Student: I have two sequences in front of me. The first is the target, a winged helix-turn-helix domain-containing protein from Streptomyces.
Target: MQETVRRPGRPRDPRVIARDETIYQLIADGRRTRSELAACTGLDRTAVQLSCQRLHRAGRIRQCLVNGSVSWSVADGTPCP
The second is the antibody Fv we start from, a heavy-chain and a light-chain variable domain, with residues numbered straight along each chain.
Starting design: VH: QVQLVQSGAEVKKPGSSVKVSCKASGGSITDFATSWVRQAPGQGLEWMGWIVILLGYTNYAQKFQGRVIITADESSNTAYMELNSLKSEDTAVYYCAKQDLPLLRSSSRKSINGLDIWGQGTMVTVSS VL: DIVLTQTPLSLPVSLGDQASISCRSSQSVNLSDGLNPLHWYLQKPGQSPKLLIYKISNRLSGVPDRFSGSGSGTDFTLKISRVEAEDLGVYFCSQIDSNNKITFGAGTKLELK

Modelled complex:
Amino acid sequence: MQETVRRPGRPRDPRVIARDETIYQLIADGRRTRSELAACTGLDRTAVQLSCQRLHRAGRIRQCLVNGSVSWSVADGTPCP
Amino acid sequence: QVQLVQSGAEVKKPGSSVKVSCKASGGSITDFATSWVRQAPGQGLEWMGWIVILLGYTNYAQKFQGRVIITADESSNTAYMELNSLKSEDTAVYYCAKQDLPLLRSSSRKSINGLDIWGQGTMVTVSS
Amino acid sequence: DIVLTQTPLSLPVSLGDQASISCRSSQSVNLSDGLNPLHWYLQKPGQSPKLLIYKISNRLSGVPDRFSGSGSGTDFTLKISRVEAEDLGVYFCSQIDSNNKITFGAGTKLELK
């Protein structure tokens, strides 16, 4: 039986976890750019970028190139929009 | 309907601190962002910063960075603004205001993203 | 940071006049997508400011249709088709930048001649 539990260690700040989950859900709902995510959440662009980087490292979102520009989408195996 | 009621007027000496409260009713402070805006006598409006409690996030205007602390207490449904190292130029009416953000609504298209509900204001006078 | 320049700073009117208030932004931003919204507030004497127009042209519920907002690029206008006594006060434009910081214009005082 394989366990999928996250590694033990220092707990992440619950507010940063909530921030990242909010960003993920907005991306799943179709928000794709840093500017759109900032406008929806009130976060500054750096805070949005850090959330996206954490989600990306966790394999939950991916970068898509749209007209040479980076946008975000859920990492679910579907083609980039 | 959300209402915001602020603490009473204060007279302060230079170098001291003030902490103004903003109690919400008719809704939870976790459901919106709370901005703080001040207005010196005869002057315009100056945004100081805000708190988005759900995300654990504060954002401050550069002018106030290092002197202002914006916090909230969910159990009392109250936001706070503390301004330190007061000077006579800090004499102003201080307002709290609700900001309707897209993430805090069921439909982002209906979001105003503006200061749609304001407290009554708190006069803070800084004099020697 | 965005700088908003309002003109005029004082606008004397007679009741029934049309009034026009300008707000110019220091940066041209794509405001049609709603990401950097431009709003208008009215502050009556002795009162807190109140939101009137959001996202350039949308009237808040309860705002009379004699108020209209327009503009694009860097130039924005608030018009009042027939000024009433309840419209007197100071009008502020505001804009939210890409880091969600809010800037206000200096205000335009609408007052009787």
């Amino acid at each position: 039986m394989q366990e999928t539990v996250r590694r033990p260690g220092r707990p992440r700040d619950p507010r940063v976890i909530a921030r990242d989950e909010t960003i993920y859900q907005l991306i799943a709902d179709g928000r794709r750019t840093r500017s759109e995510l900032a406008a929806c959440t009130g976060l500054d662009r750096t805070a949005v970028q850090l959330s996206c980087q954490r989600l990306h490292r966790a394999g939950r979102i991916r970068q898509c190139l749209v007209n040479g520009s980076v946008s975000w989408s859920v990492a679910d195996g579907t083609p980039c929009p | 309907q959300v209402q915001l009621v602020q603490s009473g007027a204060e007279v302060k000496k230079p170098g001291s601190s003030v902490k103004v409260s903003c109690k919400a009713s008719g809704g939870s402070i976790t459901d919106f962002a709370t901005s703080w805006v001040r207005q010196a006598p005869g002057q315009g409006l100056e945004w100081m910063g805000w708190i988005v409690i759900l995300l654990g996030y504060t954002n401050y205007a550069q002018k106030f960075q290092g002197r202002v602390i914006i916090t909230a207490d969910e159990s009392s449904n109250t936001a706070y603004m503390e301004l330190n190292s007061l000077k006579s130029e800090d004499t102003a009416v201080y307002y709290c205001a609700k900001q309707d953000l897209p993430l805090l609504r069921s439909s982002s298209r209906k979001s105003i993203n503006g200061l749609d509900i304001w407290g009554q204001g708190t006069m803070v006078t800084v004099s020697s | 940071d965005i700088v908003l320049t309002q003109t005029p700073l004082s606008l004397p009117v007679s009741l029934g006049d049309q009034a026009s208030i300008s707000c110019r932004s220091s940066q041209s931003v794509n405001l049609s997508d709603g990401l950097n919204p431009l709003h208008w507030y009215l502050q009556k004497p002795g009162q807190s400011p109140k939101l009137l127009i959001y996202k350039i042209s949308n009237r808040l519920s309860g705002v009379p249709d004699r108020f209209s907002g327009s503009g694009s690029g860097t130039d924005f206008t608030l018009k009042i088709s027939r000024v009433e006594a309840e419209d007197l006060g100071v009008y502020f434009c505001s804009q939210i930048d890409s880091n969600n910081k809010i800037t206000f214009g200096a205000g335009t005082k609408l007052e009787l001649k």
Where does the antibody sit?

Tutor: On a face made of helices and the loop at target residues Gly42 to Asp44. It mixes small residues (Ala18, Ala38, Ala39, Gly42), greasy ones (Leu26, Leu43) and charged ones (Arg15, Arg19, Glu36, Asp44, Arg45). In the starting model, heavy-chain Leu55 and Tyr57 cover Arg19, Leu43 and Asp44, heavy-chain Leu103 reaches Thr22 and Thr41, and light-chain Asn99 and Asn100 hold the loop and its neighbours. Nothing here has been tested at the bench: the structures and the binding outcomes are all a model's predictions.

Student: Trial 1 pairs heavy-chain L103F, in CDR-H3, with light-chain I96R, in CDR-L3. Can you tell me whether L103F plus I96R improves or worsens binding to the target?

Tutor: Improves it, by a large predicted margin, so the pair becomes the template. Heavy-chain Leu103 rests against target Thr22 and Thr41; Phe103 keeps both, adds Cys40, and retains the backbone-to-backbone hydrogen bond with Cys40. Light-chain Ile96 has no steady contact, whereas the Arg96 side chain hydrogen-bonds to the backbone of target Ala39. A larger aromatic surface and a new polar contact could both help, but the trial can't divide the credit.

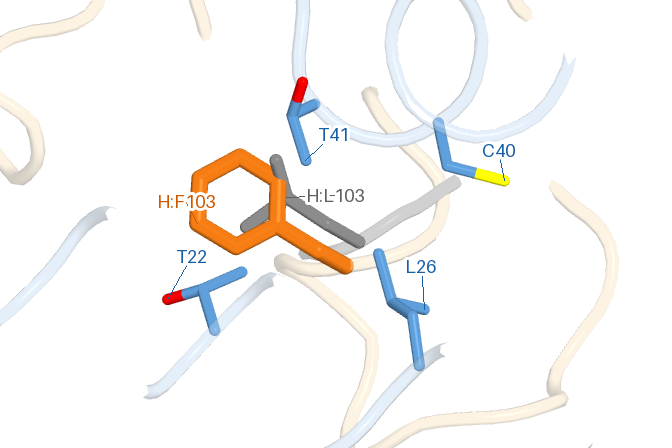
Heavy-chain L103F, with the old side chain in gray, the new one in orange and target residues Thr22, Leu26, Cys40 and Thr41 in blue. Each close-up shows one of several predicted models, with close polar atoms joined by dashes; the description keeps to bonds found in a majority of the models.

Student: Trial 2 combines heavy-chain L55G, in CDR-H2, with F103L, which restores the starting residue in CDR-H3. Does L55G plus F103L do anything to binding at all?

Tutor: Yes, it is predicted to weaken it, and severely; the template stays. Before the change, heavy-chain Leu55 lies against target Ala18, Arg19 and Leu43, and its backbone hydrogen-bonds to Arg19. Afterwards the model finds no placement it can trust. Leu103 was workable in the starting design, so the likelier culprit is Gly55, which has no side chain to cover that patch. That is an inference, since the two mutations come together.

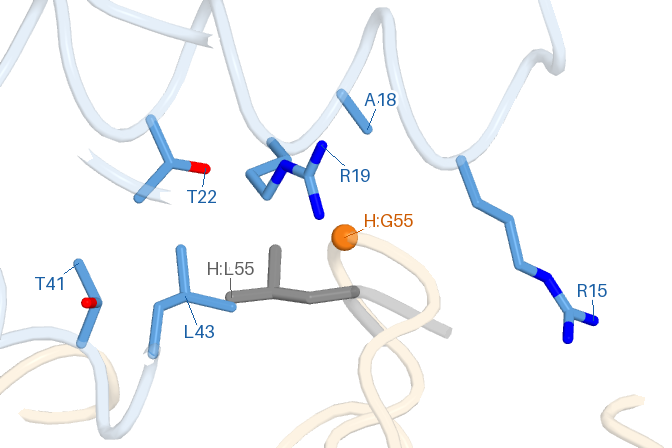
Heavy-chain L55G, shown with target residues Arg15, Ala18, Arg19, Thr22, Thr41 and Leu43.

Student: Trial 3 is a single mutation in CDR-L3, light-chain N99D. When comparing with the template, has the N99D version improved binding to the target?

Tutor: Yes, predicted binding has improved, plainly though not hugely, and N99D joins the template. Asn99 already touches target Asp44 and Arg45, and its side chain hydrogen-bonds to the backbone of Arg45. Asp99 keeps all of that and adds a salt bridge with Arg45. The probable reason is charge: a negative side chain suits a positive arginine, even with Asp44 nearby.

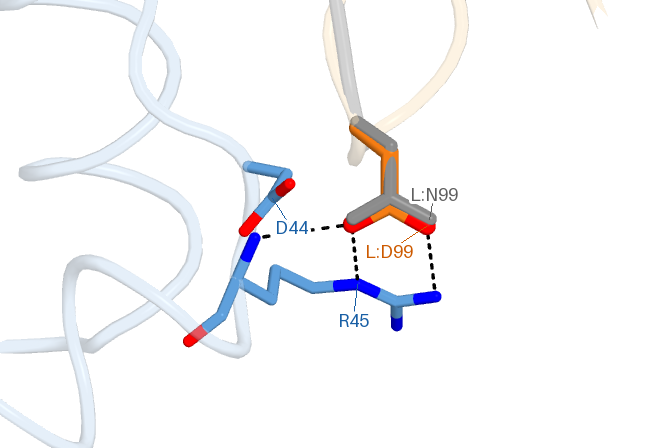
Light-chain N99D, shown with target residues Asp44 and Arg45.

Student: Trial 4 changes two light-chain residues, L35K in CDR-L1 and N100V in CDR-L3. Give a verdict on L35K plus N100V: tighter, looser, or same binding?

Tutor: Looser, by a wide predicted margin, so neither is kept. In the template, light-chain Leu35 only grazes target Ala39. Asn100 does much more: its side chain hydrogen-bonds to the backbone of Ala38, Gly42 and Leu43, and it rests on Gly42. With both mutations, the model loses a reliable placement. Valine's side chain can't form hydrogen bonds, which may explain much of the damage, but Lys35 can't be cleared from this trial.

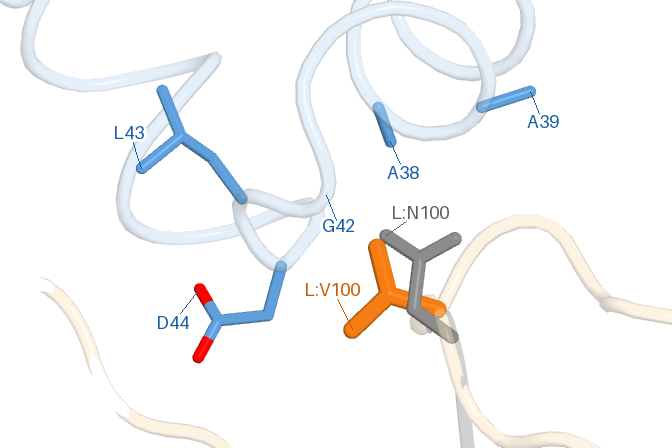
Light-chain N100V, shown with target residues Ala38, Ala39, Gly42, Leu43 and Asp44.

Student: Trial 5 joins heavy-chain S106P, in CDR-H3, to light-chain N100S, in CDR-L3. Would you expect S106P plus N100S to help this binder engage the target?

Tutor: No, the prediction is that it should hinder engagement, to a plain degree, and the template is unchanged. Yet the contacts don't show why. Light-chain Ser100 is modelled with the same hydrogen bonds to the backbone of target Ala38, Gly42 and Leu43 as Asn100, and it still rests on Gly42. Heavy-chain residue 106 has no steady contact as serine or proline. The blame stays unassigned.

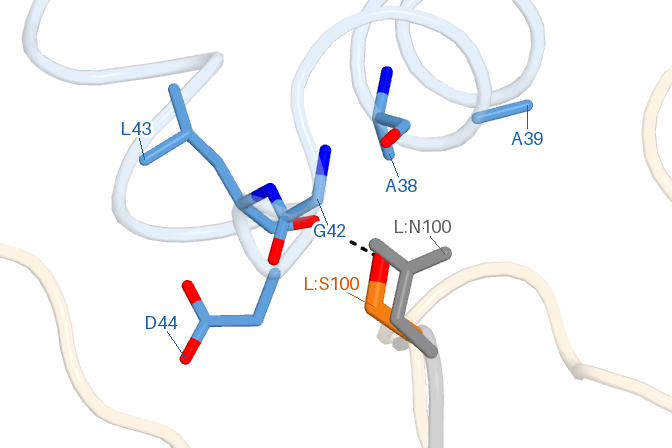
Light-chain N100S, shown with target residues Ala38, Ala39, Gly42, Leu43 and Asp44.

Student: Trial 6 returns to CDR-H2 with heavy-chain L55R alone. How is the thermodynamic favourability of binding affected by L55R?

Tutor: It is predicted to go down, and steeply, so Leu55 stays. Leucine sits against target Arg19 and Leu43, with its backbone bonded to Arg19. Arg55 merely brushes Arg15, and the whole binder shifts. Heavy-chain Gly56 loses its own backbone hydrogen bond to Arg19, and Tyr57 no longer rests on Gly42 or Asp44. A likely reason is that a positive side chain is poorly suited to a patch already holding Arg15 and Arg19.

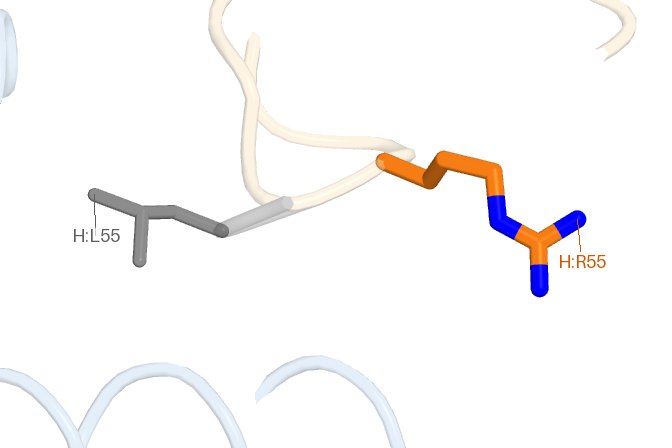
Heavy-chain L55R, with the old binder laid onto the new pose and no target residue close enough to be drawn.

Student: Trial 7 is heavy-chain L101G, in CDR-H3. Can you tell me whether L101G improves or worsens binding to the target?

Tutor: Worsens it, with a large predicted loss; the template keeps Leu101. That leucine lies against target Thr41 and Gly42, and Gly101 has no steady contact. The pose moves too: heavy-chain Phe103 gives up Thr22 and its backbone bond with Cys40, while Leu55 picks up Thr41. The simplest inference is that removing the greasy side chain leaves this part of the loop uncovered.

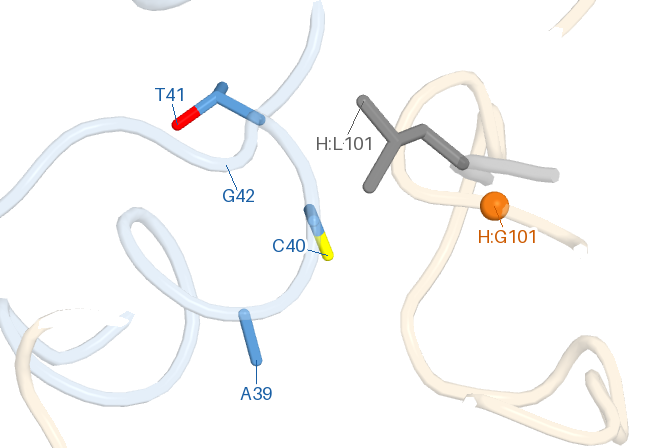
Heavy-chain L101G, shown with target residues Ala39, Cys40, Thr41 and Gly42.

Student: Trial 8 takes light-chain L35A, in CDR-L1, by itself. Does L35A do anything to binding at all?

Tutor: Not really; it is predicted to be neutral, and the template stays as it is. Leu35 just grazes target Ala39, and Ala35 makes no steady contact, so there is probably little to lose. Light-chain Ser32 now rests against Glu36. This also shifts suspicion in trial 4 towards N100V, although lysine at position 35 is still untested alone.

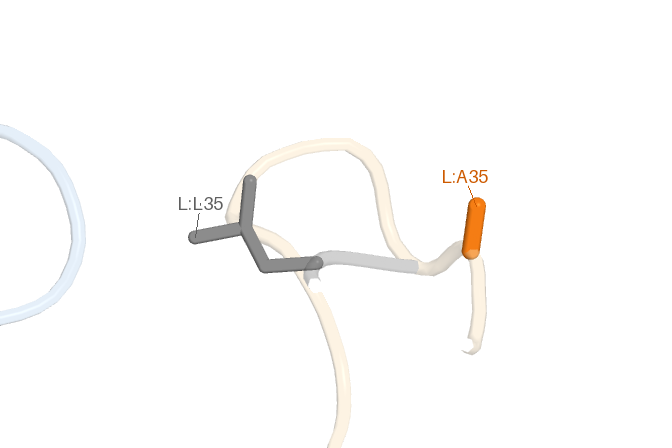
Light-chain L35A, with the old binder laid onto the new pose and no target residue close enough to be drawn.

Student: Trial 9 has two heavy-chain mutations, G56S in CDR-H2 and P102A in CDR-H3. When comparing with the template, has the G56S plus P102A version improved binding to the target?

Tutor: No, predicted binding has declined, plainly, and both are dropped. Ser56 keeps the backbone hydrogen bond to target Arg19 and adds contact with Arg15; Ala102 still touches Cys40, as Pro102 does. The losses are elsewhere: heavy-chain Tyr57 and Leu101 both come away from Gly42. That may account for the decline, but not for which mutation causes it.

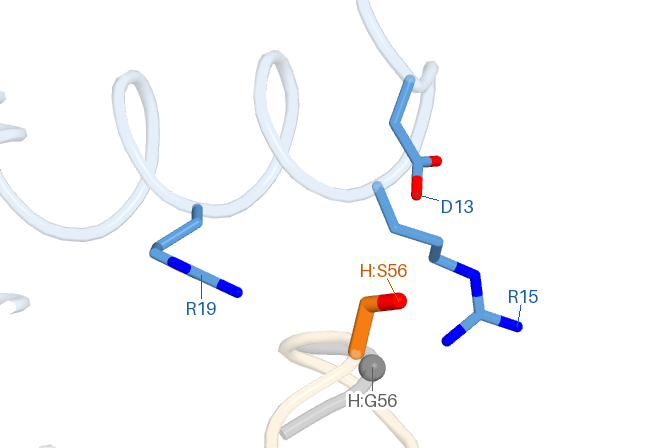
Heavy-chain G56S, shown with target residues Asp13, Arg15 and Arg19.

Student: Trial 10 is heavy-chain Y57K, in CDR-H2. Give a verdict on Y57K: tighter, looser, or same binding?

Tutor: Looser, and drastically so in the prediction; Tyr57 stays in the template. The tyrosine covers target Gly42, Leu43 and Asp44, and its side chain hydrogen-bonds to Asp44, both backbone and side chain. With Lys57 the model can't place the binder with confidence. Lysine's positive charge might seem to suit Asp44, so the likely loss is the aromatic ring, which covers the loop.

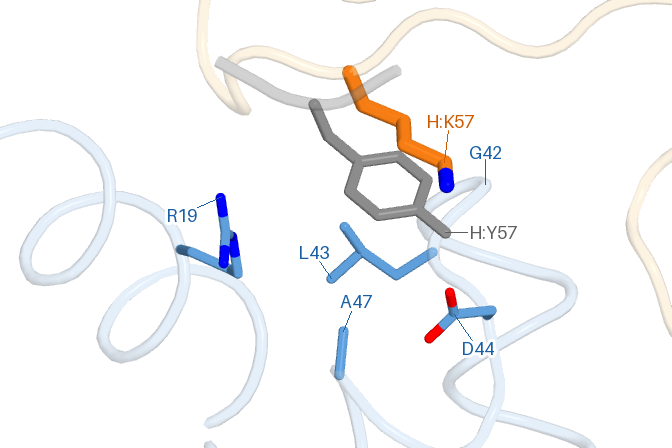
Heavy-chain Y57K, shown with target residues Arg19, Gly42, Leu43, Asp44 and Ala47.

Student: Trial 11 places W50F and G56K together in heavy-chain CDR-H2. Would you expect W50F plus G56K to help this binder engage the target?

Tutor: No, engagement seems unaffected in the prediction, so the template doesn't change. Phe50 still rests on target Gly42, one aromatic ring standing in for another. Lys56 keeps the backbone bond to Arg19 and lies against Arg15, a neighbour of the same charge. Heavy-chain Leu55 also gains Thr22 and Thr41. Small gains and costs may cancel, but the pair doesn't separate them.

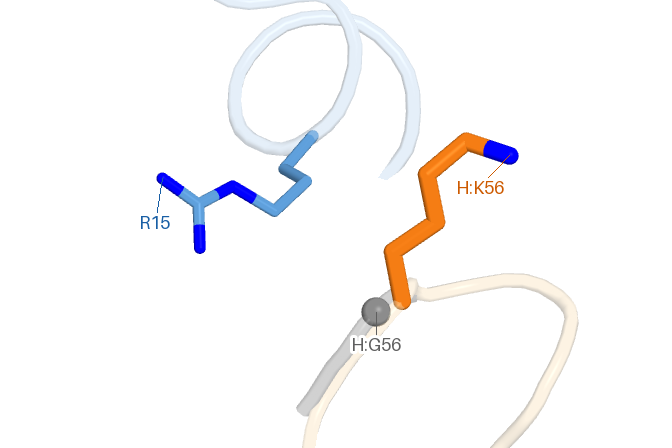
Heavy-chain G56K, shown with target residue Arg15.

Student: Trial 12 pairs heavy-chain G56L, in CDR-H2, with light-chain D33S, in CDR-L1. How is the thermodynamic favourability of binding affected by G56L plus D33S?

Tutor: It is predicted to be unaffected, and the template carries on. Leu56 reaches target Pro14 and Arg15 while keeping the backbone bond to Arg19. Light-chain Asp33 sits near Glu36, negative beside negative; Ser33 removes that clash of charge and just skims Glu36. Heavy-chain Leu55 gains Thr22 and Thr41, but Tyr57 leaves Gly42. The contacts don't explain why this nets out to nothing.

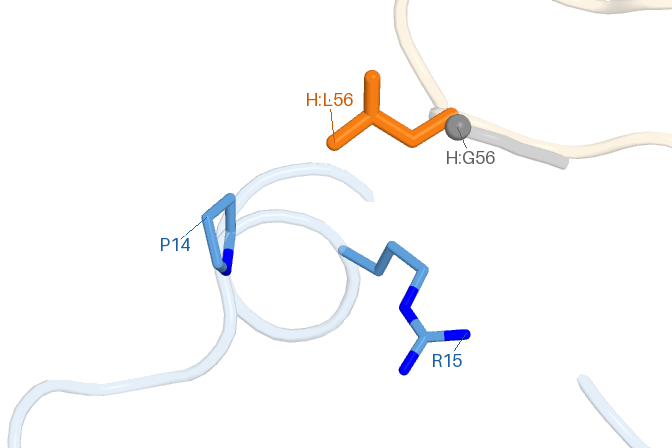
Heavy-chain G56L, shown with target residues Pro14 and Arg15.

Student: Trial 13 changes neighbours in heavy-chain CDR-H2, G56S and Y57V. Can you tell me whether G56S plus Y57V improves or worsens binding to the target?

Tutor: Worsens it, with a large predicted drop, and the template keeps Gly56 and Tyr57. Again the model has no trustworthy placement. Valine has neither tyrosine's ring nor its hydroxyl, so it can't replace the cover over target Leu43 or the side-chain hydrogen bonds to Asp44. Given the Y57K result, residue 57 is the stronger suspect, though Ser56 is present too.

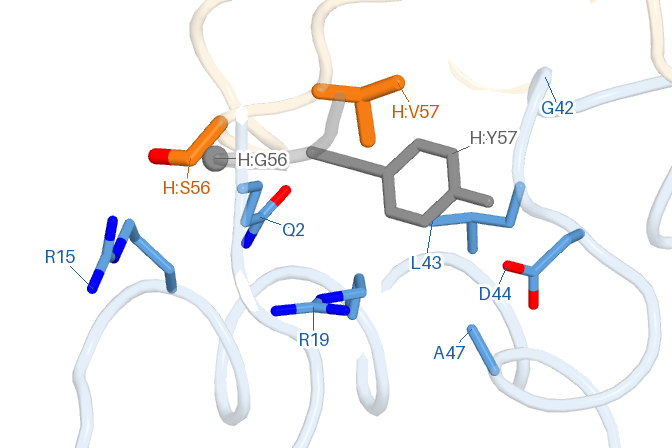
Heavy-chain Y57V and G56S, shown with target residues Gln2, Arg15, Arg19, Gly42, Leu43, Asp44 and Ala47.

Student: Trial 14 combines heavy-chain L54K, in CDR-H2, with S106P, in CDR-H3. Does L54K plus S106P do anything to binding at all?

Tutor: Yes, it is predicted to strengthen it, plainly, and the pair enters the template. The direct contacts hardly explain it: residue 54 skims target Ala18 as leucine or lysine, and residue 106 has no steady contact either way. Nearby, heavy-chain Leu55 gains Thr22 and Thr41, while Tyr57 stops resting against Asp44. S106P also appears in trial 5's weaker pair, so its own effect remains open.

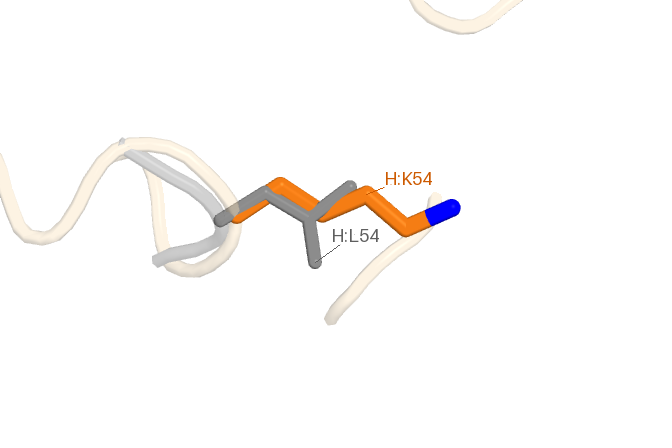
Heavy-chain L54K, with no target residue close enough to be drawn.

Student: Trial 15 is heavy-chain S107G, in CDR-H3. When comparing with the template, has the S107G version improved binding to the target?

Tutor: No, predicted binding is on a par, so Ser107 stays. Neither serine nor glycine makes steady contact here, which fits a neutral result. Heavy-chain Leu55 loses its contact with target Thr22, without a visible penalty.

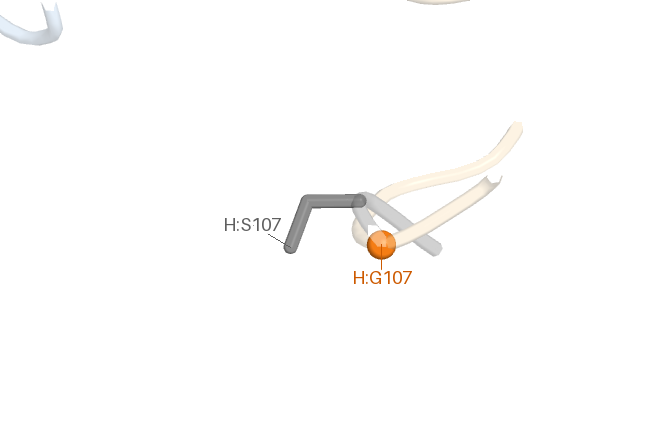
Heavy-chain S107G, with no target residue close enough to be drawn.

Student: Which design is the overall best, then?

Tutor: The one from trial 14, predicted to bind far better than the start. It carries heavy-chain L54K, L103F and S106P, and light-chain I96R and N99D.
Final design: VH: QVQLVQSGAEVKKPGSSVKVSCKASGGSITDFATSWVRQAPGQGLEWMGWIVIKLGYTNYAQKFQGRVIITADESSNTAYMELNSLKSEDTAVYYCAKQDLPFLRPSSRKSINGLDIWGQGTMVTVSS VL: DIVLTQTPLSLPVSLGDQASISCRSSQSVNLSDGLNPLHWYLQKPGQSPKLLIYKISNRLSGVPDRFSGSGSGTDFTLKISRVEAEDLGVYFCSQRDSDNKITFGAGTKLELK

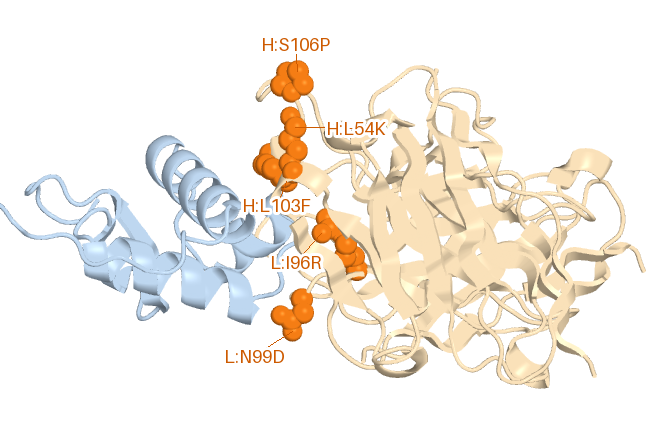
The whole final complex, with the target in pale blue, the binder in pale orange and the side chains that differ from the start as orange spheres.

Student: So what does this target want from a binder?

Tutor: The predictions favor a greasy, aromatic heavy-chain core with a polar light-chain edge. At heavy-chain 55, they favor leucine against target Ala18, Arg19 and Leu43; arginine fails alone, and glycine fails in a pair. At 57, they favor tyrosine, which covers the loop and bonds to Asp44; lysine fails alone, and valine fails beside G56S. Leucine at 101 covers Thr41 and Gly42, and glycine there is costly. Phenylalanine at 103 looks good against Thr22 and Cys40, though its gain arrives with I96R.

On the light chain, an acid at 99 suits Arg45, the clearest single gain. At 100, asparagine is the safe choice for bonding to the loop's backbone: valine and serine both appear in weaker pairs, neither tested alone.

Other positions look more forgiving. Light-chain 35 tolerates alanine, heavy-chain 107 tolerates glycine, and heavy-chain 56 accepts lysine or leucine in neutral pairs. What the predictions advise against is stripping the greasy side chains from the heavy-chain core, putting positive charge at 55, or giving up the ring at 57.